Fitting a nanobody to a bacterial protein-tyrosine-phosphatase

How does a protein grip a surface that is part oily and part charged? That is the problem posed by our target, a protein-tyrosine-phosphatase from the Terrabacteria group. The site pairs an alanine-rich helix with a strand bearing histidines, and it is bordered by aspartates, whose charges are costly to take out of water.

The target sequence is: MANYHELIEGKVYIGGENALLEALQEQEITDVFDLRDTGTKAEGFPEHVTRHHFPIVEDEGGQEDSVQAAIQAVTAAVNDGKTVYFHCAGGRNRTGTVATGVLLELGHAANVEEAEALAKEKRPDINIKQDMRDILKGFYSSK

Our starting nanobody is: DVQLQASGGGSVQAGGSLRLSCVASQNIFSNGWVGWYRQVPGSQRERVALIVLDLTAYAGSVEGRFTISRDNAKNSIYLQMNNLKPEDSAVYYCRAVSERDYWGQGTQVTVSS

A model of the two together, with the target as the first chain:
Amino acid sequence: MANYHELIEGKVYIGGENALLEALQEQEITDVFDLRDTGTKAEGFPEHVTRHHFPIVEDEGGQEDSVQAAIQAVTAAVNDGKTVYFHCAGGRNRTGTVATGVLLELGHAANVEEAEALAKEKRPDINIKQDMRDILKGFYSSK
Amino acid sequence: DVQLQASGGGSVQAGGSLRLSCVASQNIFSNGWVGWYRQVPGSQRERVALIVLDLTAYAGSVEGRFTISRDNAKNSIYLQMNNLKPEDSAVYYCRAVSERDYWGQGTQVTVSS
């Protein structure tokens, strides 16, 4: 079973760092968003694929802008017709957080709870921590 | 070691304009996101403007008056500030987030009534 999953058909793939090269071999991904706070470019990373580094630090305050920037960057790439992969280390917390935001920005869900549920349906490994869920609710809660 | 150098601050009358510059010692503005923040003494730094890929975003208090831009060939980002108001007075900081979280040392903007 693949260690990465399709979040949005033909456009958005998500997983951990360990599935990155497999995803790149199997899918026509042009843009990779690395959400790890300290990760480096993988050995064997293809020259024709663009790596973007949008670090999000776990278990530390002040990550609202970093999470927002990652969601906006992925959304912009998808709206520009790109096929994307995004990942953190394990593809669970930070990846799930950004996946939830991307689903909301692209109109696939009406609220954070629905978007998270949809993301988990696509990738059961997703496990968003409370601090990240609070950040998402800060962005997407109505008044 | 990457260094960000912010400049272009100064004193100006209300209604005036300033252009802030931030120059990086290496190419760090092309792979992540960048922005300008400001801080009044005794307050938290507040976000003023961001560039994320091709998108720009602004704080509501500056939208329509400020413009952020990037010139990757010069390793620079800019903030054009028009129709300045006394409440825009602050130390302005550039920020780049890519491999690491980099901050400039700040440039003072003072707007007189």
């Amino acid at each position: 079973m693949a260690n990465y999953h399709e979040l949005i058909e033909g456009k958005v793939y998500i997983g951990g760092e360990n599935a990155l090269l497999e995803a790149l071999q199997e899918q026509e991904i042009t843009d990779v968003f690395d959400l790890r706070d300290t990760g480096t470019k993988a050995e064997g990373f293809p020259e024709h694929v663009t790596r973007h580094h949008f670090p999000i630090v776990e278990d530390e305050g002040g990550q609202e802008d970093s999470v927002q920037a990652a969601i906006q960057a992925v959304t912009a790439a998808v709206n520009d017709g790109k096929t994307v992969y995004f990942h953190c280390a394990g593809g669970r917390n930070r990846t799930g957080t950004v996946a939830t935001g991307v689903l909301l920005e692209l109109g696939h869900a009406a609220n954070v709870e629905e978007a998270e549920a949809l993301a988990k349906e696509k990738r059961p490994d997703i496990n968003i921590k409370q601090d990240m869920r609070d950040i998402l609710k800060g962005f997407y809660s109505s008044k | 070691d990457v260094q960000l150098q912010a400049s272009g601050g100064g004193s100006v009358q209300a209604g005036g304009s300033l252009r802030l510059s931030c120059v990086a010692s290496q190419n760090i503005f092309s792979n992540g996101w960048v922005g300008w923040y400001r801080q009044v003494p005794g307050s938290q730094r507040e976000r003023v403007a961001l560039i994320v890929l091709d998108l720009t975003a602004y704080a509501g208090s500056v939208e329509g008056r400020f413009t952020i831009s990037r010139d990757n060939a010069k390793n620079s980002i800019y903030l054009q500030m028009n129709n300045l108001k006394p409440e825009d007075s602050a130390v302005y900081y550039c920020r780049a987030v890519s491999e690491r979280d980099y901050w400039g040392q700040g440039t003072q903007v003072t707007v007189s009534s």

The structures and binding outcomes here are a prediction model's presumably reasonable guesses, and none is measured. Numbering runs sequentially along each chain, without any antibody convention.

At the start, the binder's Trp33, in CDR1, lies against target Phe54, Asp65, Ser66 and Ala69. From the framework, Tyr37 hydrogen-bonds to target Asp65, and Arg47 forms a salt bridge with it. CDR2 covers the helix, while CDR3 meets target His53 and Pro55. We compare each design with the best so far, which I call the reference, and carry its changes forward only if it does better.

We begin with p.Gly32Tyr, and predicted affinity worsens. This CDR1 glycine just grazes target His53 and Phe54, and with tyrosine the binder can no longer be placed reliably. There may be too little room for a ring.

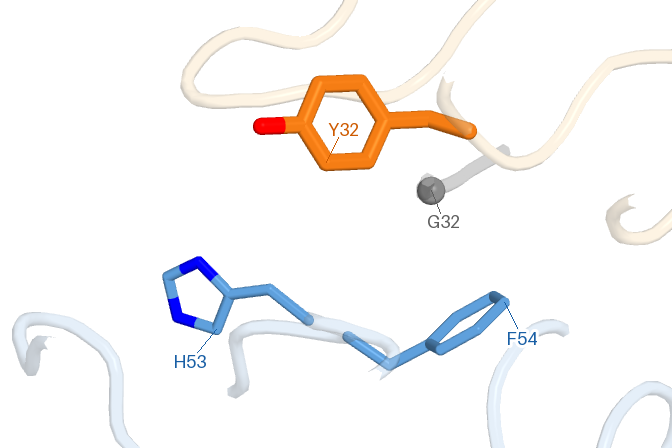
Here is p.Gly32Tyr near target His53 and Phe54, with the old residue gray, the new one orange and the target's residues blue. Throughout, dashed lines are the polar contacts of just the one model drawn; the discussion ignores those that don't recur across predictions.

Predicted binding with p.Leu53Tyr/p.Ala57Leu improves greatly. In CDR2, Leu53 rests against target Phe33, His52, Phe54 and Ala73. Tyrosine gives up Phe54 but reaches along the helix to Ala76 and Ala77 and hydrogen-bonds to Asp80. Binder Leu57 brushes target Gln72, where alanine had no lasting contact. A ring over methyl groups, with a hydroxyl for the carboxylate, seems a good match, though the two changes share the credit. This becomes the reference.

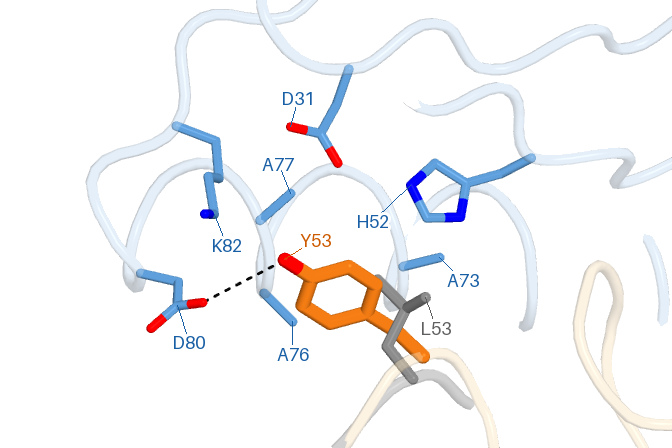
We see p.Leu53Tyr among target His52, Ala73, Ala76, Ala77 and Asp80.

The pair p.Val52Thr/p.Val97Trp is predicted to strongly disfavor complex formation. In CDR2, threonine gains a hydrogen bond to the backbone of target Ala69 but loses valine's contacts with Phe54 and Ala73. In CDR3, tryptophan keeps target Pro55 and adds Val57. The cost could come from a hydroxyl in an oily spot, from tryptophan's bulk, or from both.

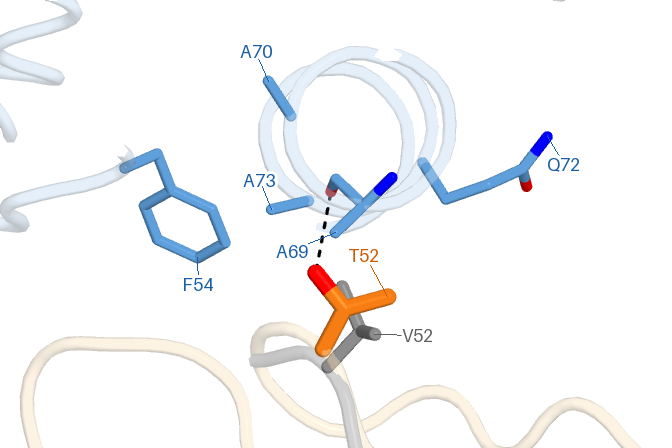
This is p.Val52Thr beside target Phe54, Ala69, Gln72 and Ala73.

Next, p.Gly32Asp/p.Leu55Thr is expected to weaken binding greatly. A charge replaces the glycine near target His53 and Phe54, and a small polar residue replaces the CDR2 leucine covering target Ala76. No dependable complex emerges, and we cannot divide the blame.

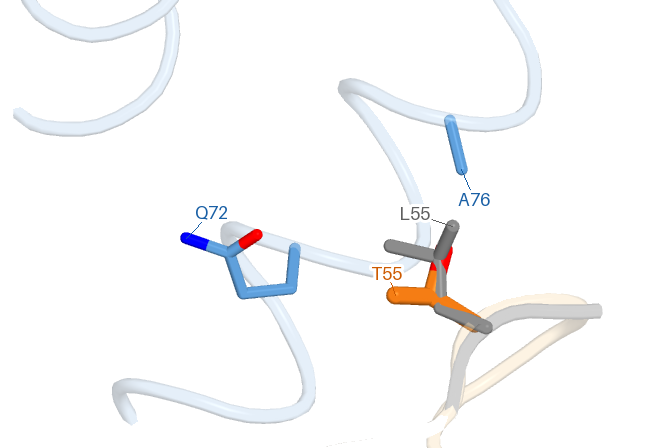
Laid onto the reference pose, p.Leu55Thr appears with target Gln72 and Ala76.

The short version for p.Glu99Asp: little predicted change in binding. In CDR3, glutamate leans on target His53, and the shorter aspartate keeps that contact and adds a hydrogen bond. Perhaps that bond merely replaces one to water. The reference stands.

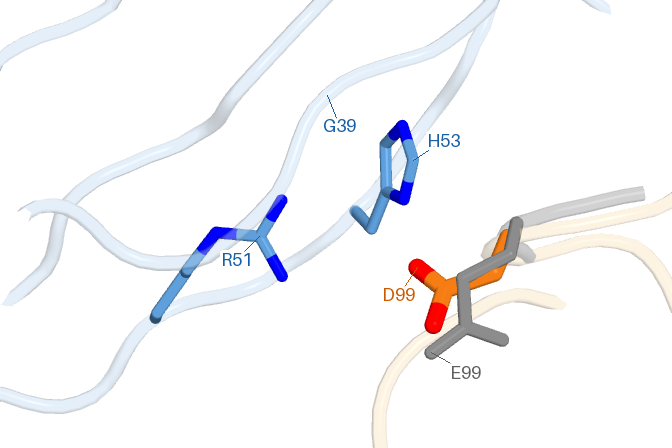
Here p.Glu99Asp is drawn with target Gly39, Arg51 and His53.

Here is the call for p.Val52Ala: modelled binding is up. Alanine keeps valine's contacts with target Phe54, Ala69 and Ala73 while releasing Gln72. Binder Leu55 shifts from target Ala76 to Gln72, and binder Leu57 settles against target Gln68. A smaller side chain plausibly lets CDR2 sit more comfortably on the helix. This is our new reference.

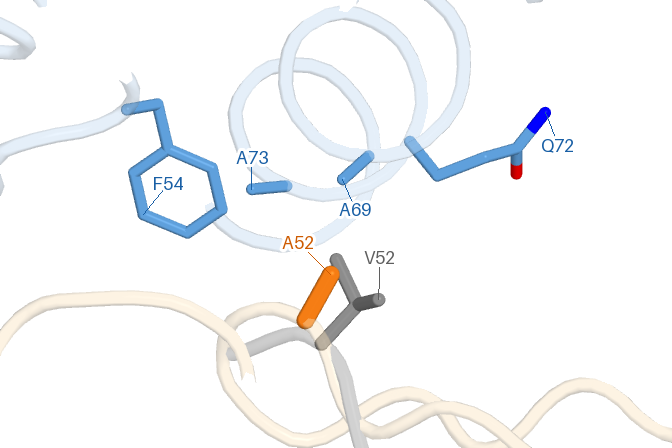
Target Phe54, Ala69, Gln72 and Ala73 surround p.Val52Ala.

For p.Tyr53Glu/p.Arg95Ser, computed affinity worsens sharply, and the binder's placement becomes uncertain. Glutamate removes the ring and would bring a negative charge toward target Asp80, while serine removes a CDR3 positive charge that skims target Asp65. Either could be unwelcome beside these acids.

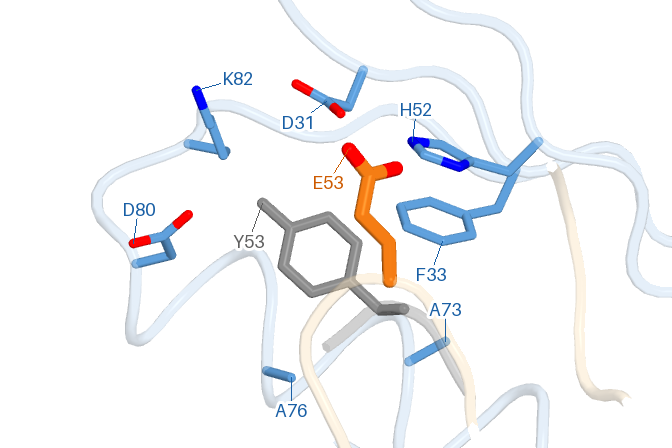
Overlaid on the reference pose, p.Tyr53Glu is shown with target Asp31, His52, Asp80 and Lys82.

Predicted binding with p.Val34Ala holds. Neither side chain at this CDR1 position makes a persistent contact with the target. Binder Leu55 regains target Ala76 without evident benefit, so we keep the reference.

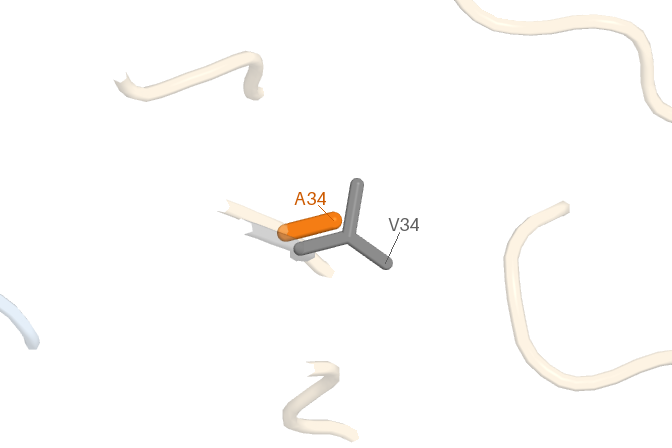
This view shows p.Val34Ala, with no target residue near enough to draw.

In the model, p.Gly32Leu strongly disfavors complex formation. Glycine's light touch on target His53 and Phe54 gives way to an unresolved arrangement. Aromatic, acidic and aliphatic replacements have all appeared in poorer designs, suggesting that CDR1 needs glycine's small size or backbone freedom here.

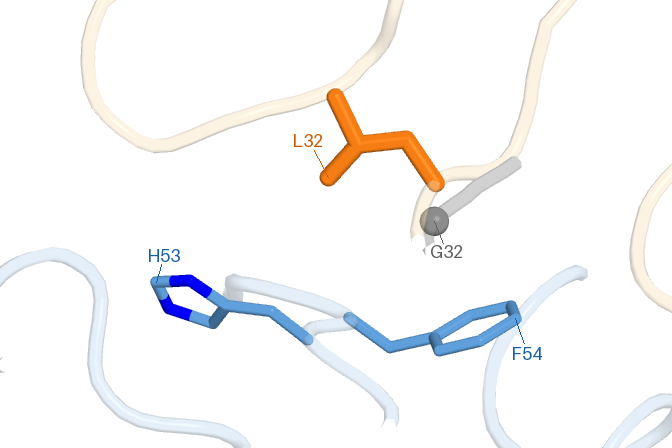
Placed on the reference pose, p.Gly32Leu sits by target His53 and Phe54.

The combination p.Asp54Glu/p.Arg95Thr/p.Ser98Phe is expected to weaken binding severely. In the reference, Asp54 of CDR2 sits near the like charge of target Asp80, and Ser98 of CDR3 makes a backbone hydrogen bond with target His53. The changes lengthen the acid, remove the arginine near target Asp65 and add a bulky ring. Without a trustworthy structure, the cause stays open.

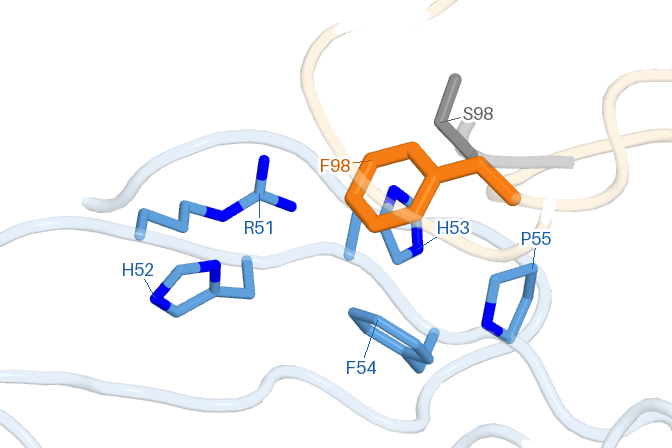
Superimposed on the reference pose, p.Ser98Phe is drawn with target Arg51 through Pro55.

In short, p.Leu50Met gives much worse predicted binding. Leu50, in CDR2, has no consistent target contact, yet methionine leaves the binder without a convincing position. The contacts do not explain this.

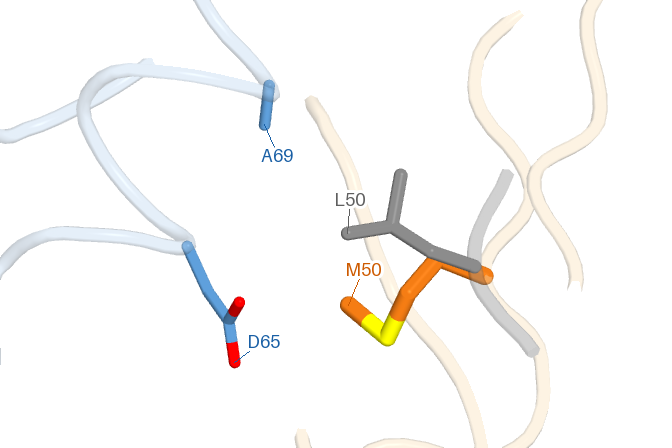
Set onto the reference pose, p.Leu50Met appears beside target Asp65 and Ala69.

The call for p.Tyr53Leu/p.Leu57His/p.Ser98Asn: computed binding is far down. Leucine touches target Phe33, Ala73 and Ala77 but loses His52, Ala76 and the hydrogen bond to Asp80. Histidine preserves the contact with target Gln68. Asparagine only brushes target His53 and Pro55, and serine's backbone bond disappears, as does a backbone-to-backbone bond between binder Asn31 and target His53. Any of these losses could contribute.

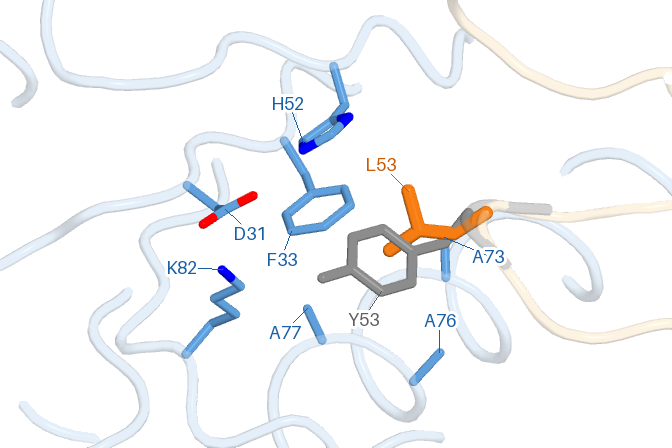
We see p.Tyr53Leu with target Phe33, His52, Ala73, Ala76 and Ala77.

With p.Val34Ala/p.Leu55Val/p.Glu99Asp, predicted affinity improves. Alanine still has no regular target contact, valine meets target Gln72 as leucine did, and aspartate trades glutamate's firmer contact with target His53 for a light touch on it and Asp37. These contacts offer no clear explanation. Two of the changes were neutral alone, but p.Leu55Val has not been isolated, so the gain belongs to the set. All three enter the reference.

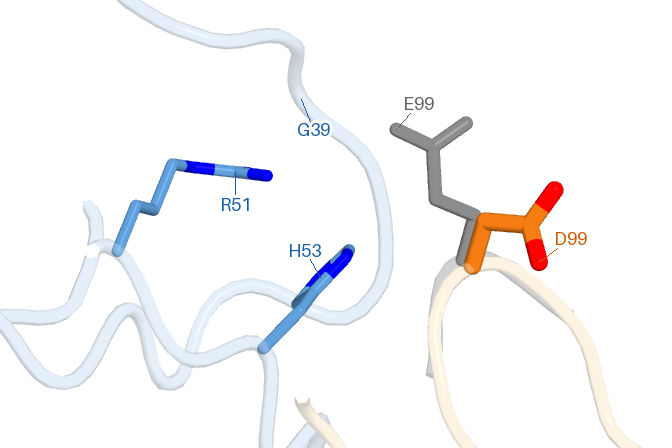
Within this combination, p.Glu99Asp is shown near target Gly39, Arg51 and His53.

Modelled binding with p.Asn31Gly holds steady. This CDR1 residue bonds to target His53 backbone to backbone, and glycine does the same, which probably makes the side chain dispensable. The reference is unchanged.

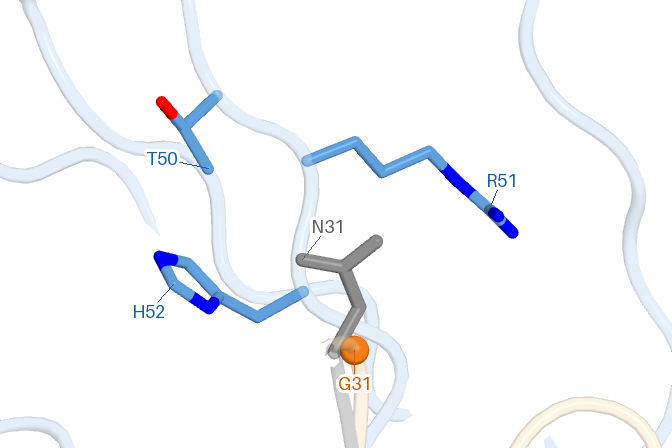
Here is p.Asn31Gly beside target Thr50, Arg51 and His52.

The change p.Tyr53Arg is predicted to disfavor complex formation. Arginine still covers target Ala73, Ala76 and Ala77 and turns the hydrogen bond with Asp80 into a salt bridge, but it loses His52. Apparently, pairing charges does not make up for the ring.

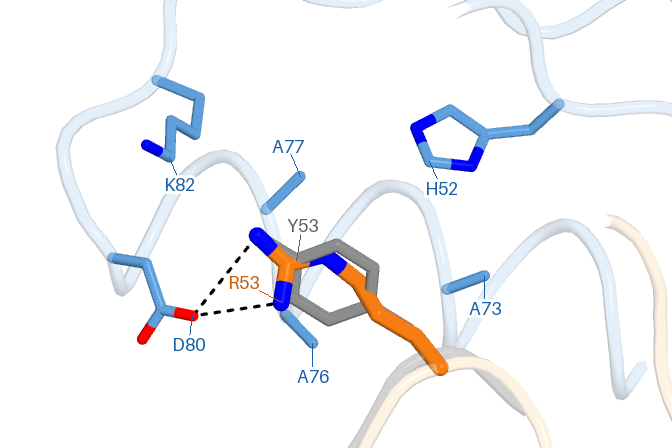
Target His52, Ala73, Ala76, Ala77 and Asp80 frame p.Tyr53Arg.

The change p.Tyr53Trp is expected to leave binding about as it is. Like tyrosine, tryptophan spans target His52 and the alanines and hydrogen-bonds to Asp80. It adds target Phe33 and Lys82, but binder Ala52 loses target Phe54, so gains and losses may cancel. Tyrosine stays.

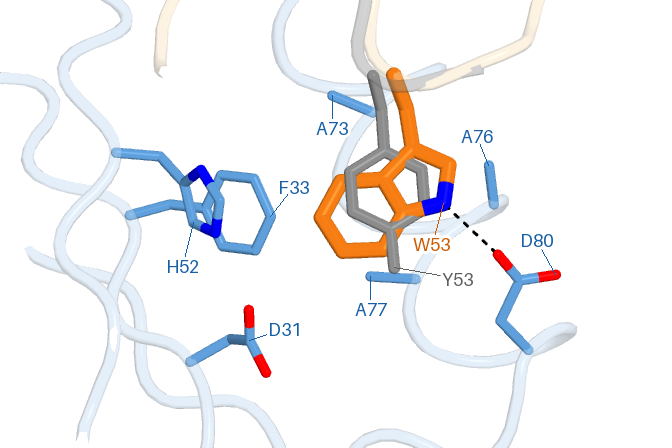
This is p.Tyr53Trp among target Phe33, His52, Ala73, Ala76, Ala77 and Asp80.

The best design overall carries p.Val34Ala/p.Val52Ala/p.Leu53Tyr/p.Leu55Val/p.Ala57Leu/p.Glu99Asp. It has a confidently modelled interface and is predicted to bind far better than the start.

Its sequence is: DVQLQASGGGSVQAGGSLRLSCVASQNIFSNGWAGWYRQVPGSQRERVALIAYDVTLYAGSVEGRFTISRDNAKNSIYLQMNNLKPEDSAVYYCRAVSDRDYWGQGTQVTVSS

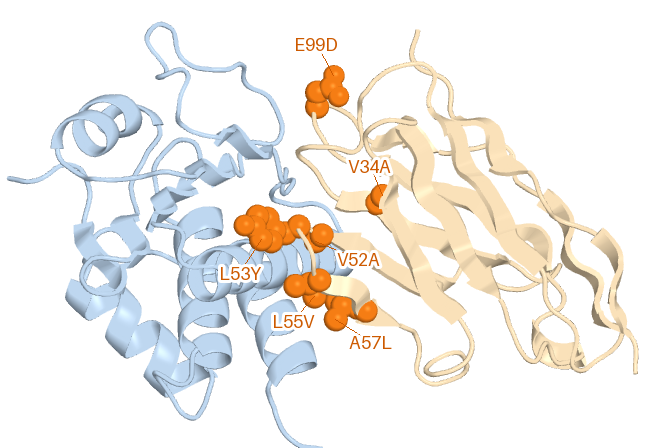
The whole complex shows the target in pale blue and the binder in pale orange, with side chains that differ from the start as orange spheres.

So what does this target want? The predictions favor an aromatic hydrogen-bond donor, tyrosine or tryptophan, at binder position 53, covering the helix alanines and reaching target His52 and Asp80. They favor a small nonpolar residue at binder position 52, and the best design has aliphatic side chains at 55 and 57 against target Gln72 and Gln68. Binder Trp33, Tyr37 and Arg47 surround target Asp65, though they were never varied. The backbone of binder residue 31 holds target His53, and binder Val97 rests on target Pro55.

The predictions also favor keeping the binder's Gly32 and Leu50 and, less certainly, Arg95 and Ser98, which were changed only alongside other residues. They argue against bulk at position 32, against trading the ring at 53 for a charge, and against assuming that an extra hydrogen bond or salt bridge will repay lost nonpolar contact.